Client: The target is a SAM-dependent methyltransferase from Planctomycetia: MALEQINLPDDLSTISQTATSLQLIKLADNRSDIFVKSSQPAIHNYVPCDFHLVDQALTWILDNYLLTGNRFCELGSGMGVAALLASNHRMESVGIEIEPTLVEESCLLARELVLPTRFYCGSFVPRNVANILELSQGIEHVVTDEGDVYDDIGLAPSEFDLFFAFPWPGEHHFFESIFQQCAADGACLLTYQGRDGLNLVRKI

The starting nanobody, numbered sequentially along its chain, is: QVQLVESGGGLVQPGGRLRLSCAASGFTFSIQSFQWYRQSPGTERELVAAIMAAINWTDYGDSVKGRFTISRDNAKTTVYLEMNSLKPEDTATYYCSARGVFLEYWGRGTQVTVSS

Co-folded model of the target and the binder:
């Protein structure tokens, strides 16, 4: 059991982006802007992910043959931008998002961009992993047979080759724990770390 | 209207304890996590603790690990910070924060002062 650090190049931001990727990011930025402006402005901050850097990382990952397959899963997909970019890179792409209105927006974006990205509404935490993580923190609970989002997807978490997440401060270990518990050996997790850029690990 | 209201701050002696509360209301979007931050004058705001909404997963800043406990009551949408073994360096304004996908909501803060 271990996560292997894969060092992304310092010059990732110099990688060329396609016109389609640039149009996708611009459209998503416009839709996010509308969403933010409809919120009560005095009590919030908008914190964007650098999707240009994500697009460039996908190019680099694929060009360097780092993955054992082409299935992509975004954990907490929001407007679905990373999952849509993955489809633009010809990956089989799924986004998982708990907020129904964002799933709806993501599906609209996919349709407008004519991308086959699929979005599912629910928790990305597999039911068996949730039980394990809660027990490790000393919380006793009854295991249930209730389904999870992966039943609807028709793929187990171990069938994905690249995961993406945007963890905020205090969330990094959570996403790594989910990945470590549920991904197959050889799968990768790409995370956006804000000012520190991107991080890439492989399960070995 | 989205609101986060902190309470429970105050003056306490070293080695003492406090319980901070954060009452959350008015959210029309699902929340991914709740967080406590603190800030002393002339310093950057520092993450103290985080709790995920999906499951009862927690994490802590190194300086408070073992002394502070974050918890939540989903029925009341209230987040707590139990602060034990308080030290003068814990003196700060403590802020509750809630994270959605794009938006980070903040309370106005509650003052904690640890001094003899």
């Amino acid at each position: 059991m271990a996560l292997e650090q894969i060092n992304l190049p310092d010059d990732l931001s110099t990688i060329s982006q396609t016109a389609t990727s640039l149009q996708l990011i611009k459209l998503a930025d416009n839709r996010s802007d509308i969403f933010v402006k409809s919120s009560q402005p005095a009590i919030h901050n908008y914190v964007p992910c650098d999707f240009h850097l994500v697009d460039q990382a996908l190019t680099w990952i694929l060009d360097n043959y780092l993955l054992t397959g082409n299935r992509f899963c975004e954990l907490g997909s929001g407007m679905g931008v990373a999952a849509l970019l993955a489809s633009n890179h010809r990956m089989e792409s799924v986004g998982i998002e708990i907020e129904p209105t964002l799933v709806e927006e993501s599906c609209l974006l996919a349709r407008e961009l004519v991308l086959p990205t699929r979005f599912y509404c629910g928790s990305f935490v597999p039911r068996n992993v949730a039980n394990i993580l809660e027990l490790s923190q000393g919380i006793e609970h009854v295991v249930t047979d209730e389904g999870d989002v992966y039943d609807d997807i028709g793929l187990a978490p171990s069938e994905f080759d690249l995961f993406f997440a945007f963890p905020w401060p205090g969330e990094h270990h959570f996403f790594e724990s989910i990945f470590q518990q549920c991904a197959a050996d050889g799968a990768c997790l790409l995370t956006y770390q804000g000012r520190d850029g991107l991080n890439l690990v492989r399960k070995i | 209207q989205v609101q986060l209201v902190e309470s429970g701050g105050g003056l306490v002696q070293p080695g003492g304890r406090l319980r901070l509360s954060c009452a959350a209301s008015g959210f029309t979007f699902s929340i991914q996590s709740f967080q406590w931050y603190r800030q002393s004058p002339g310093t950057e705001r520092e993450l103290v603790a985080a709790i995920m909404a999906a499951i009862n997963w927690t994490d802590y800043g190194d300086s408070v690990k073992g002394r502070f406990t974050i918890s939540r009551d989903n029925a009341k949408t209230t987040v707590y910070l139990e602060m034990n073994s308080l030290k003068p360096e814990d003196t700060a304004t403590y802020y509750c924060s809630a994270r959605g996908v794009f938006l980070e909501y903040w309370g106005r803060g509650t003052q904690v002062t640890v001094s003899s």

Consultant: The structures and binding effects described here, however plausible, are computed rather than measured.

Client: Is the nanobody with Q35F+D59T a stronger binder than the start, or a weaker one?

Consultant: A far weaker one, by prediction. Binder Q35 in CDR1 only grazes target P169 and E171, while D59 in CDR2 hydrogen-bonds to target H173. Phenylalanine may crowd the site and threonine may lose that bond, but the variant has no reliable pose to check. The start remains the baseline.

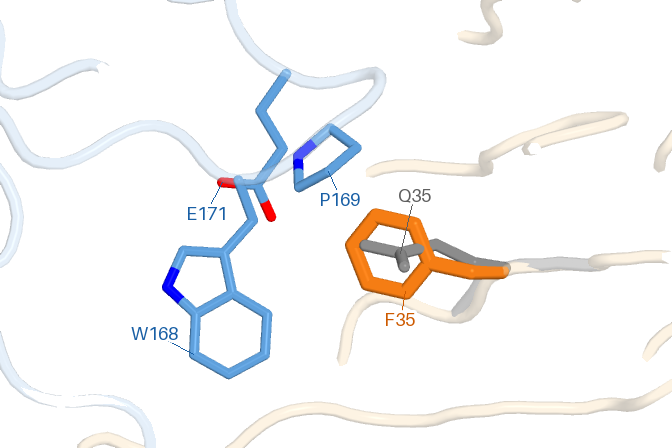
Q35F overlaid on the baseline pose near target W168, P169 and E171, with the old side chain gray, the new one orange and target residues blue. In every panel, a dashed line is a polar contact in that particular model; the description keeps to bonds found in a majority of the models.

Client: Does S30G+Q32R make the nanobody less effective at binding?

Consultant: Yes, it is predicted to be less effective. In CDR1, S30 hydrogen-bonds to target E99, and Q32 to target E171. Glycine removes a hydroxyl, and arginine, despite its complementary charge, may be too long here.

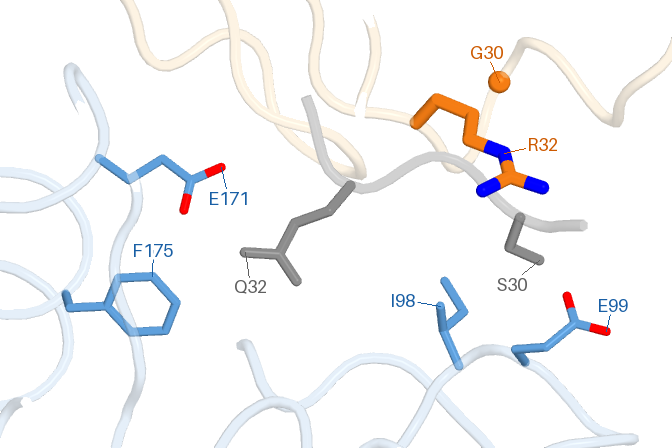
S30G+Q32R on the baseline pose, near target I98, E99 and E171.

Client: After F102V+E104S, does it bind more or less avidly?

Consultant: Much less avidly, the predictions suggest. In CDR3, F102 rests against target F35, Y46 and M79, and E104 against target W168. Their backbones bond to target V47 and N45, respectively. Smaller side chains probably give up packing that supports those bonds.

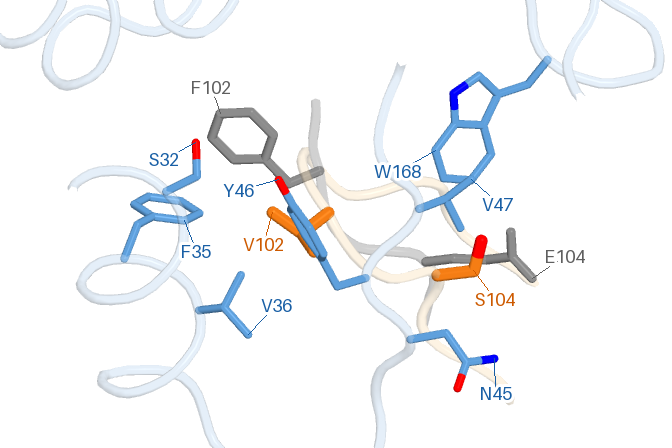
F102V+E104S on the baseline pose, near target F35, N45, Y46, V47 and W168.

Client: Does N56K+Y105K do anything to binding at all?

Consultant: Yes, it greatly weakens predicted binding. Binder N56 lies against target I139, and binder Y105 against target H44. Flexible, charged lysines may cover these surfaces poorly, though this step cannot separate their effects.

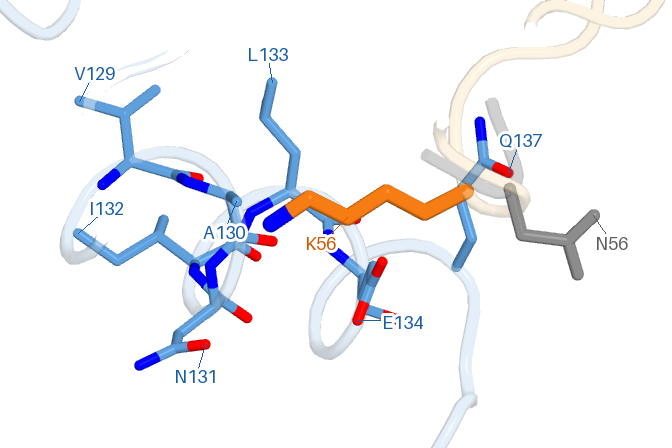
N56K on the baseline pose, near target A130, L133, E134 and Q137.

Client: How would you characterise the impact of F102L+E104D on the bound state?

Consultant: The modelled bound state is strongly destabilised. Both substitutions are conservative, but leucine lacks the ring that meets target F35 and Y46, and aspartate has less reach toward target W168. Shape and length seem to matter beyond chemical class.

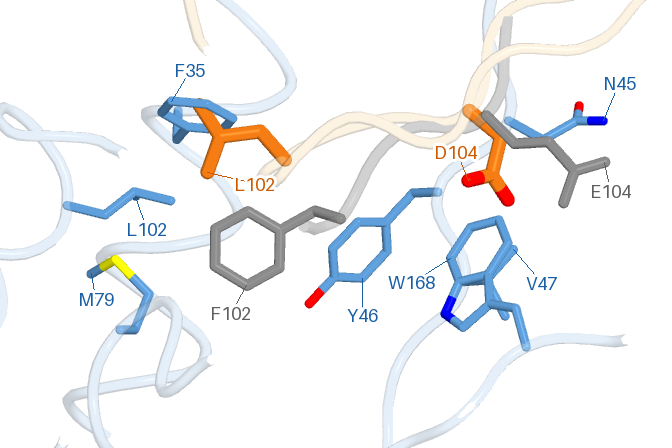
F102L+E104D on the baseline pose, near target F35, Y46, M79 and W168.

Client: Does F29S+N56G leave binding unchanged?

Consultant: No, predicted binding drops sharply. Binder F29 in CDR1 touches target F35 and E99, and binder N56 touches target I139. Trimming both probably removes contact from two loops at once, and glycine may also loosen CDR2.

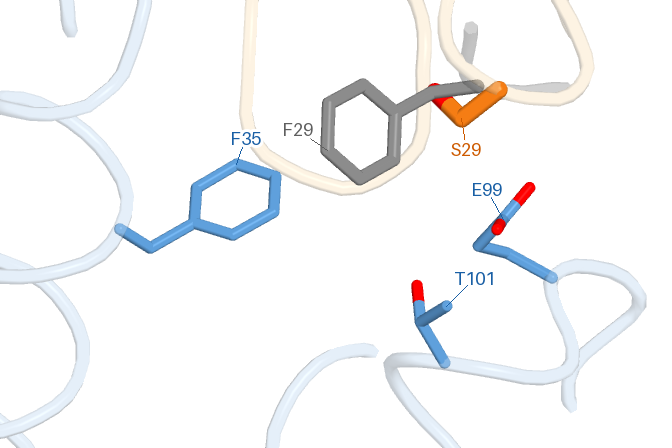
F29S on the baseline pose, near target F35, E99 and T101.

Client: Which better describes I55P+L103F: stronger than the baseline, or weaker?

Consultant: Much weaker, as computed. Binder I55 nestles among the helical target residues A130, L133, E134 and F174, while binder L103 fits against target V36, H44 and Y46. Proline could distort CDR2, and phenylalanine could overfill the leucine's space.

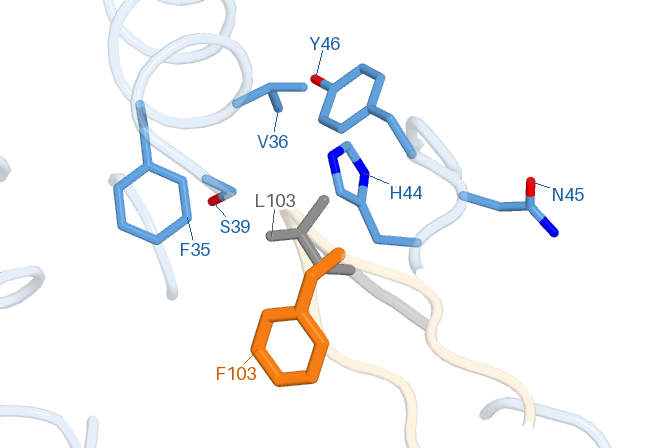
L103F on the baseline pose, near target V36, H44 and Y46.

Client: Does A50W+R99Y render the binder less effective?

Consultant: Yes, far less effective in the predictions. Binder R99 in CDR3 forms a salt bridge with target E171, bonds to the backbone of target F166 and leans on target W168. Tyrosine cannot supply that charge. Binder A50 sits against target G170, where tryptophan probably lacks room.

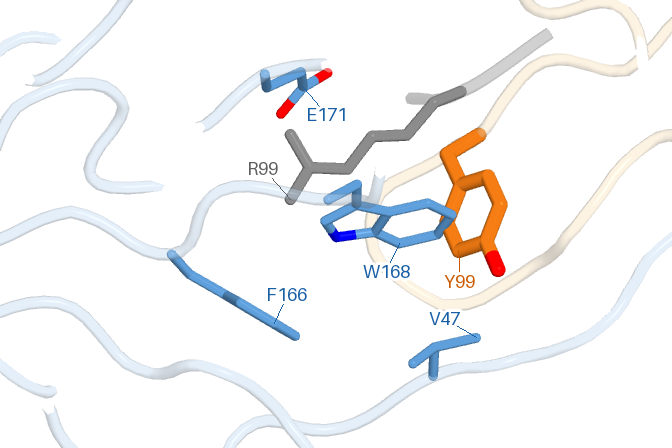
R99Y on the baseline pose, near target F166, W168 and E171.

Client: With M52K+V101F, is binding more or less avid?

Consultant: It is expected to be far less avid. Binder M52 contacts target E171 and F174, and binder V101 contacts target L102. Lysine might pair with the glutamate, but burying its charge beside an aromatic ring could be costly, and phenylalanine may be too bulky to replace valine.

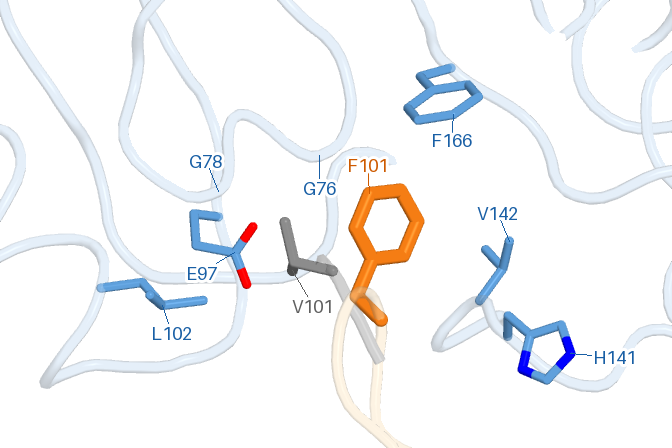
V101F near target G78, E97, L102 and F166.

Client: Does T28N+D59R have any effect on binding?

Consultant: Yes, it weakens computed binding severely. Binder T28 only brushes target E99, so losing the bond from binder D59 to target H173 is the more obvious suspect. Both steps that replace D59 fare badly, though neither isolates it.

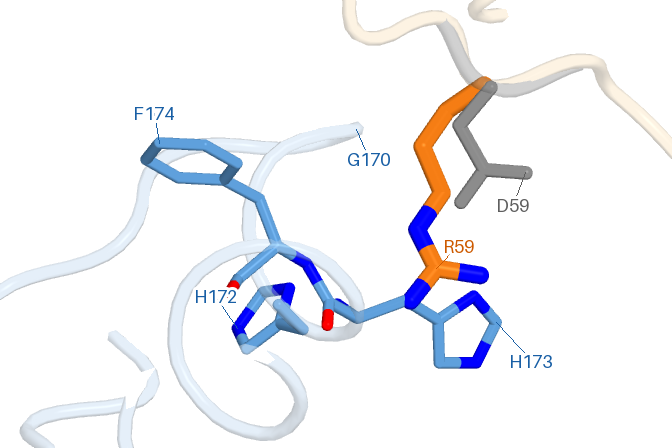
D59R on the baseline pose, near target G170, H173 and F174.

Client: What does F29S+L103D do to the bound state?

Consultant: It is predicted to destabilise it greatly. Serine again removes the ring beside target F35. Aspartate puts a charge where leucine meets target V36, H44 and Y46, probably shedding water with little compensation.

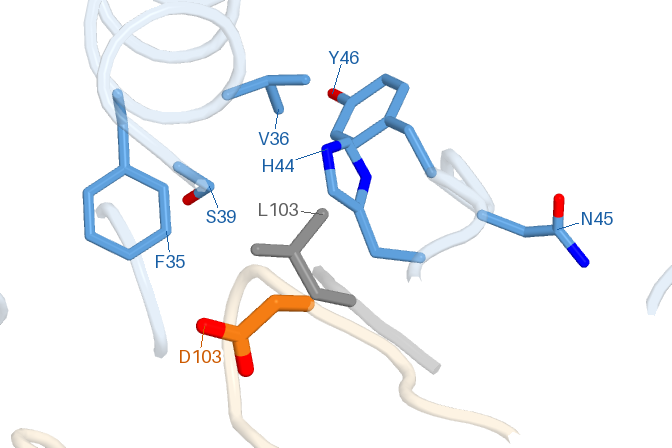
L103D on the baseline pose, near target V36, H44 and Y46.

Client: Is binding the same after W57T+R99M?

Consultant: No, modelled binding falls steeply. Binder W57 in CDR2 spans target L133, Q137, H173, F174 and S177, more than threonine could cover. Methionine keeps much of arginine's length but cannot form the salt bridge to target E171. Either loss might suffice.

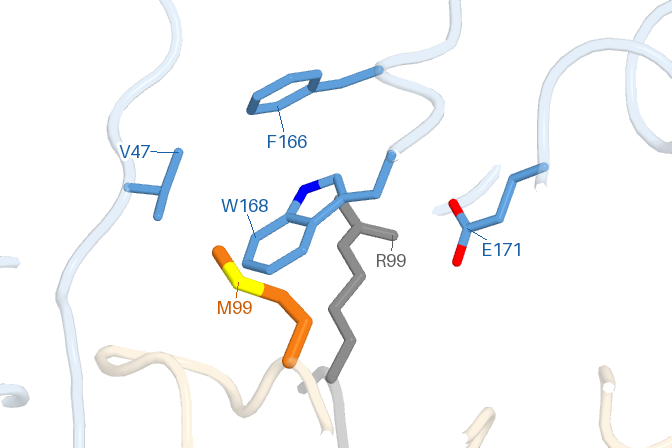
R99M on the baseline pose, near target F166, W168 and E171.

Client: Is the F29K+G100V variant a stronger binder than the baseline, or a weaker one?

Consultant: A far stronger one, by prediction, and it becomes the baseline. Binder K29 keeps contact with target E99, without a salt bridge, and leaves target F35. Binder V100, like the glycine before it, makes no consistent target contact. Elsewhere, binder S33 and D59 gain packing against target E171 and H173, respectively, while binder S30 loses its side-chain bond to target E99 and binder L103 loses touch with target V36.

These contacts do not explain so large a gain. Lysine may suit its acidic neighbour, or valine may stiffen CDR3 in a useful shape, but neither can be credited alone.

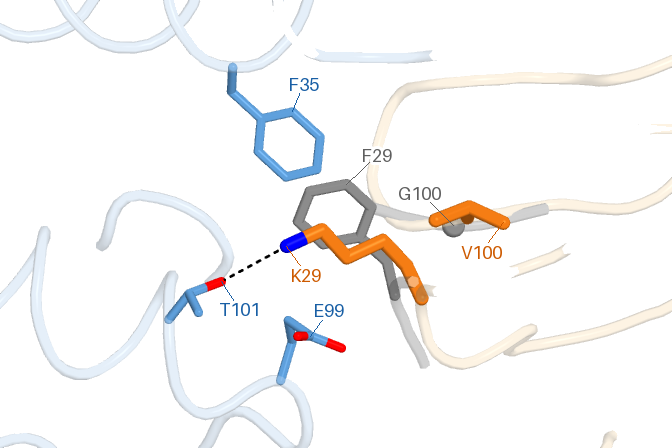
F29K+G100V with target F35, E99 and T101.

Client: Does adding S30T+Y105R make this baseline less effective at binding?

Consultant: Yes, much less effective as modelled, so neither substitution is kept. Binder S30 bonds to target E99 through its backbone, which a branched threonine might shift. Binder Y105 lies against target A42 and H44, where arginine, like lysine earlier, may be a poor replacement for a ring.

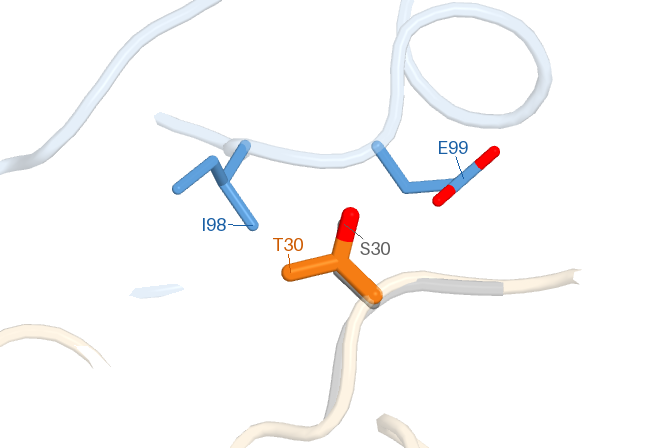
S30T on the baseline pose, near target I98 and E99.

Client: After K29R+E104Q, does the nanobody bind more or less avidly?

Consultant: More avidly, the predictions suggest, and both substitutions are kept. Binder R29 forms a salt bridge with target E99 and restores contact with target F35. Binder Q104 retains the backbone bond to target N45 and the packing against target W168, so a negative charge seems unnecessary there.

Binder Q32, V101 and L103 also gain contact with target I98, E99 and V36, respectively. Binder S33 loses its packing against target E171, and binder Q35 loses a bond to the backbone of target P169. The new salt bridge is a plausible cause of the gain, but this step does not isolate it.

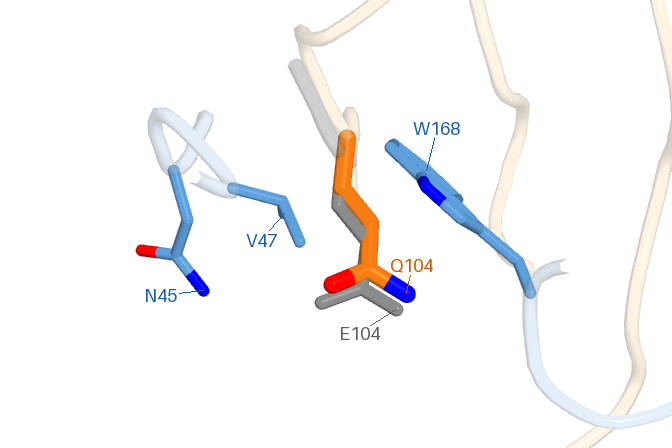
E104Q near target N45, V47 and W168.

Client: Which design ranks best overall?

Consultant: The one carrying F29R+G100V+E104Q, predicted to bind far better than the start: QVQLVESGGGLVQPGGRLRLSCAASGFTRSIQSFQWYRQSPGTERELVAAIMAAINWTDYGDSVKGRFTISRDNAKTTVYLEMNSLKPEDTATYYCSARVVFLQYWGRGTQVTVSS

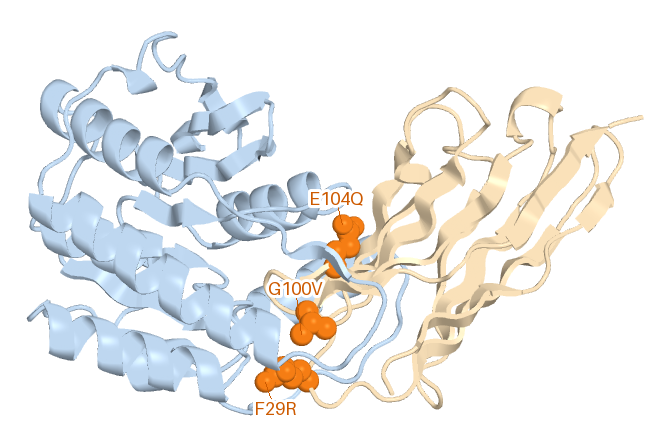
The whole final complex, with the target pale blue, the binder pale orange and the side chains that differ from the start as orange spheres.

Client: What does this target want from a binder?

Consultant: The predictions favor arginines at binder positions 29 and 99, facing target E99 and E171. In CDR3, they favor valines at 100 and 101, an aromatic ring at 102 and leucine at 103 against target Y46, a side chain of glutamine's length at 104 against target W168, and tyrosine at 105 beside target H44. Backbone bonds from binder 102, 104 and 106 fasten this stretch to target V47, N45 and I43. In CDR2, they favor hydrophobic M52, I55 and W57 around target F174, with D59 bonding to target H173.

They disfavor shrinking the aromatics at binder 57 and 102, adding bulk at 50, 101 or 103, placing charges at 52, 56, 103 or 105, and removing the charge at 99. Because every step pairs two substitutions, each single-position preference remains an inference.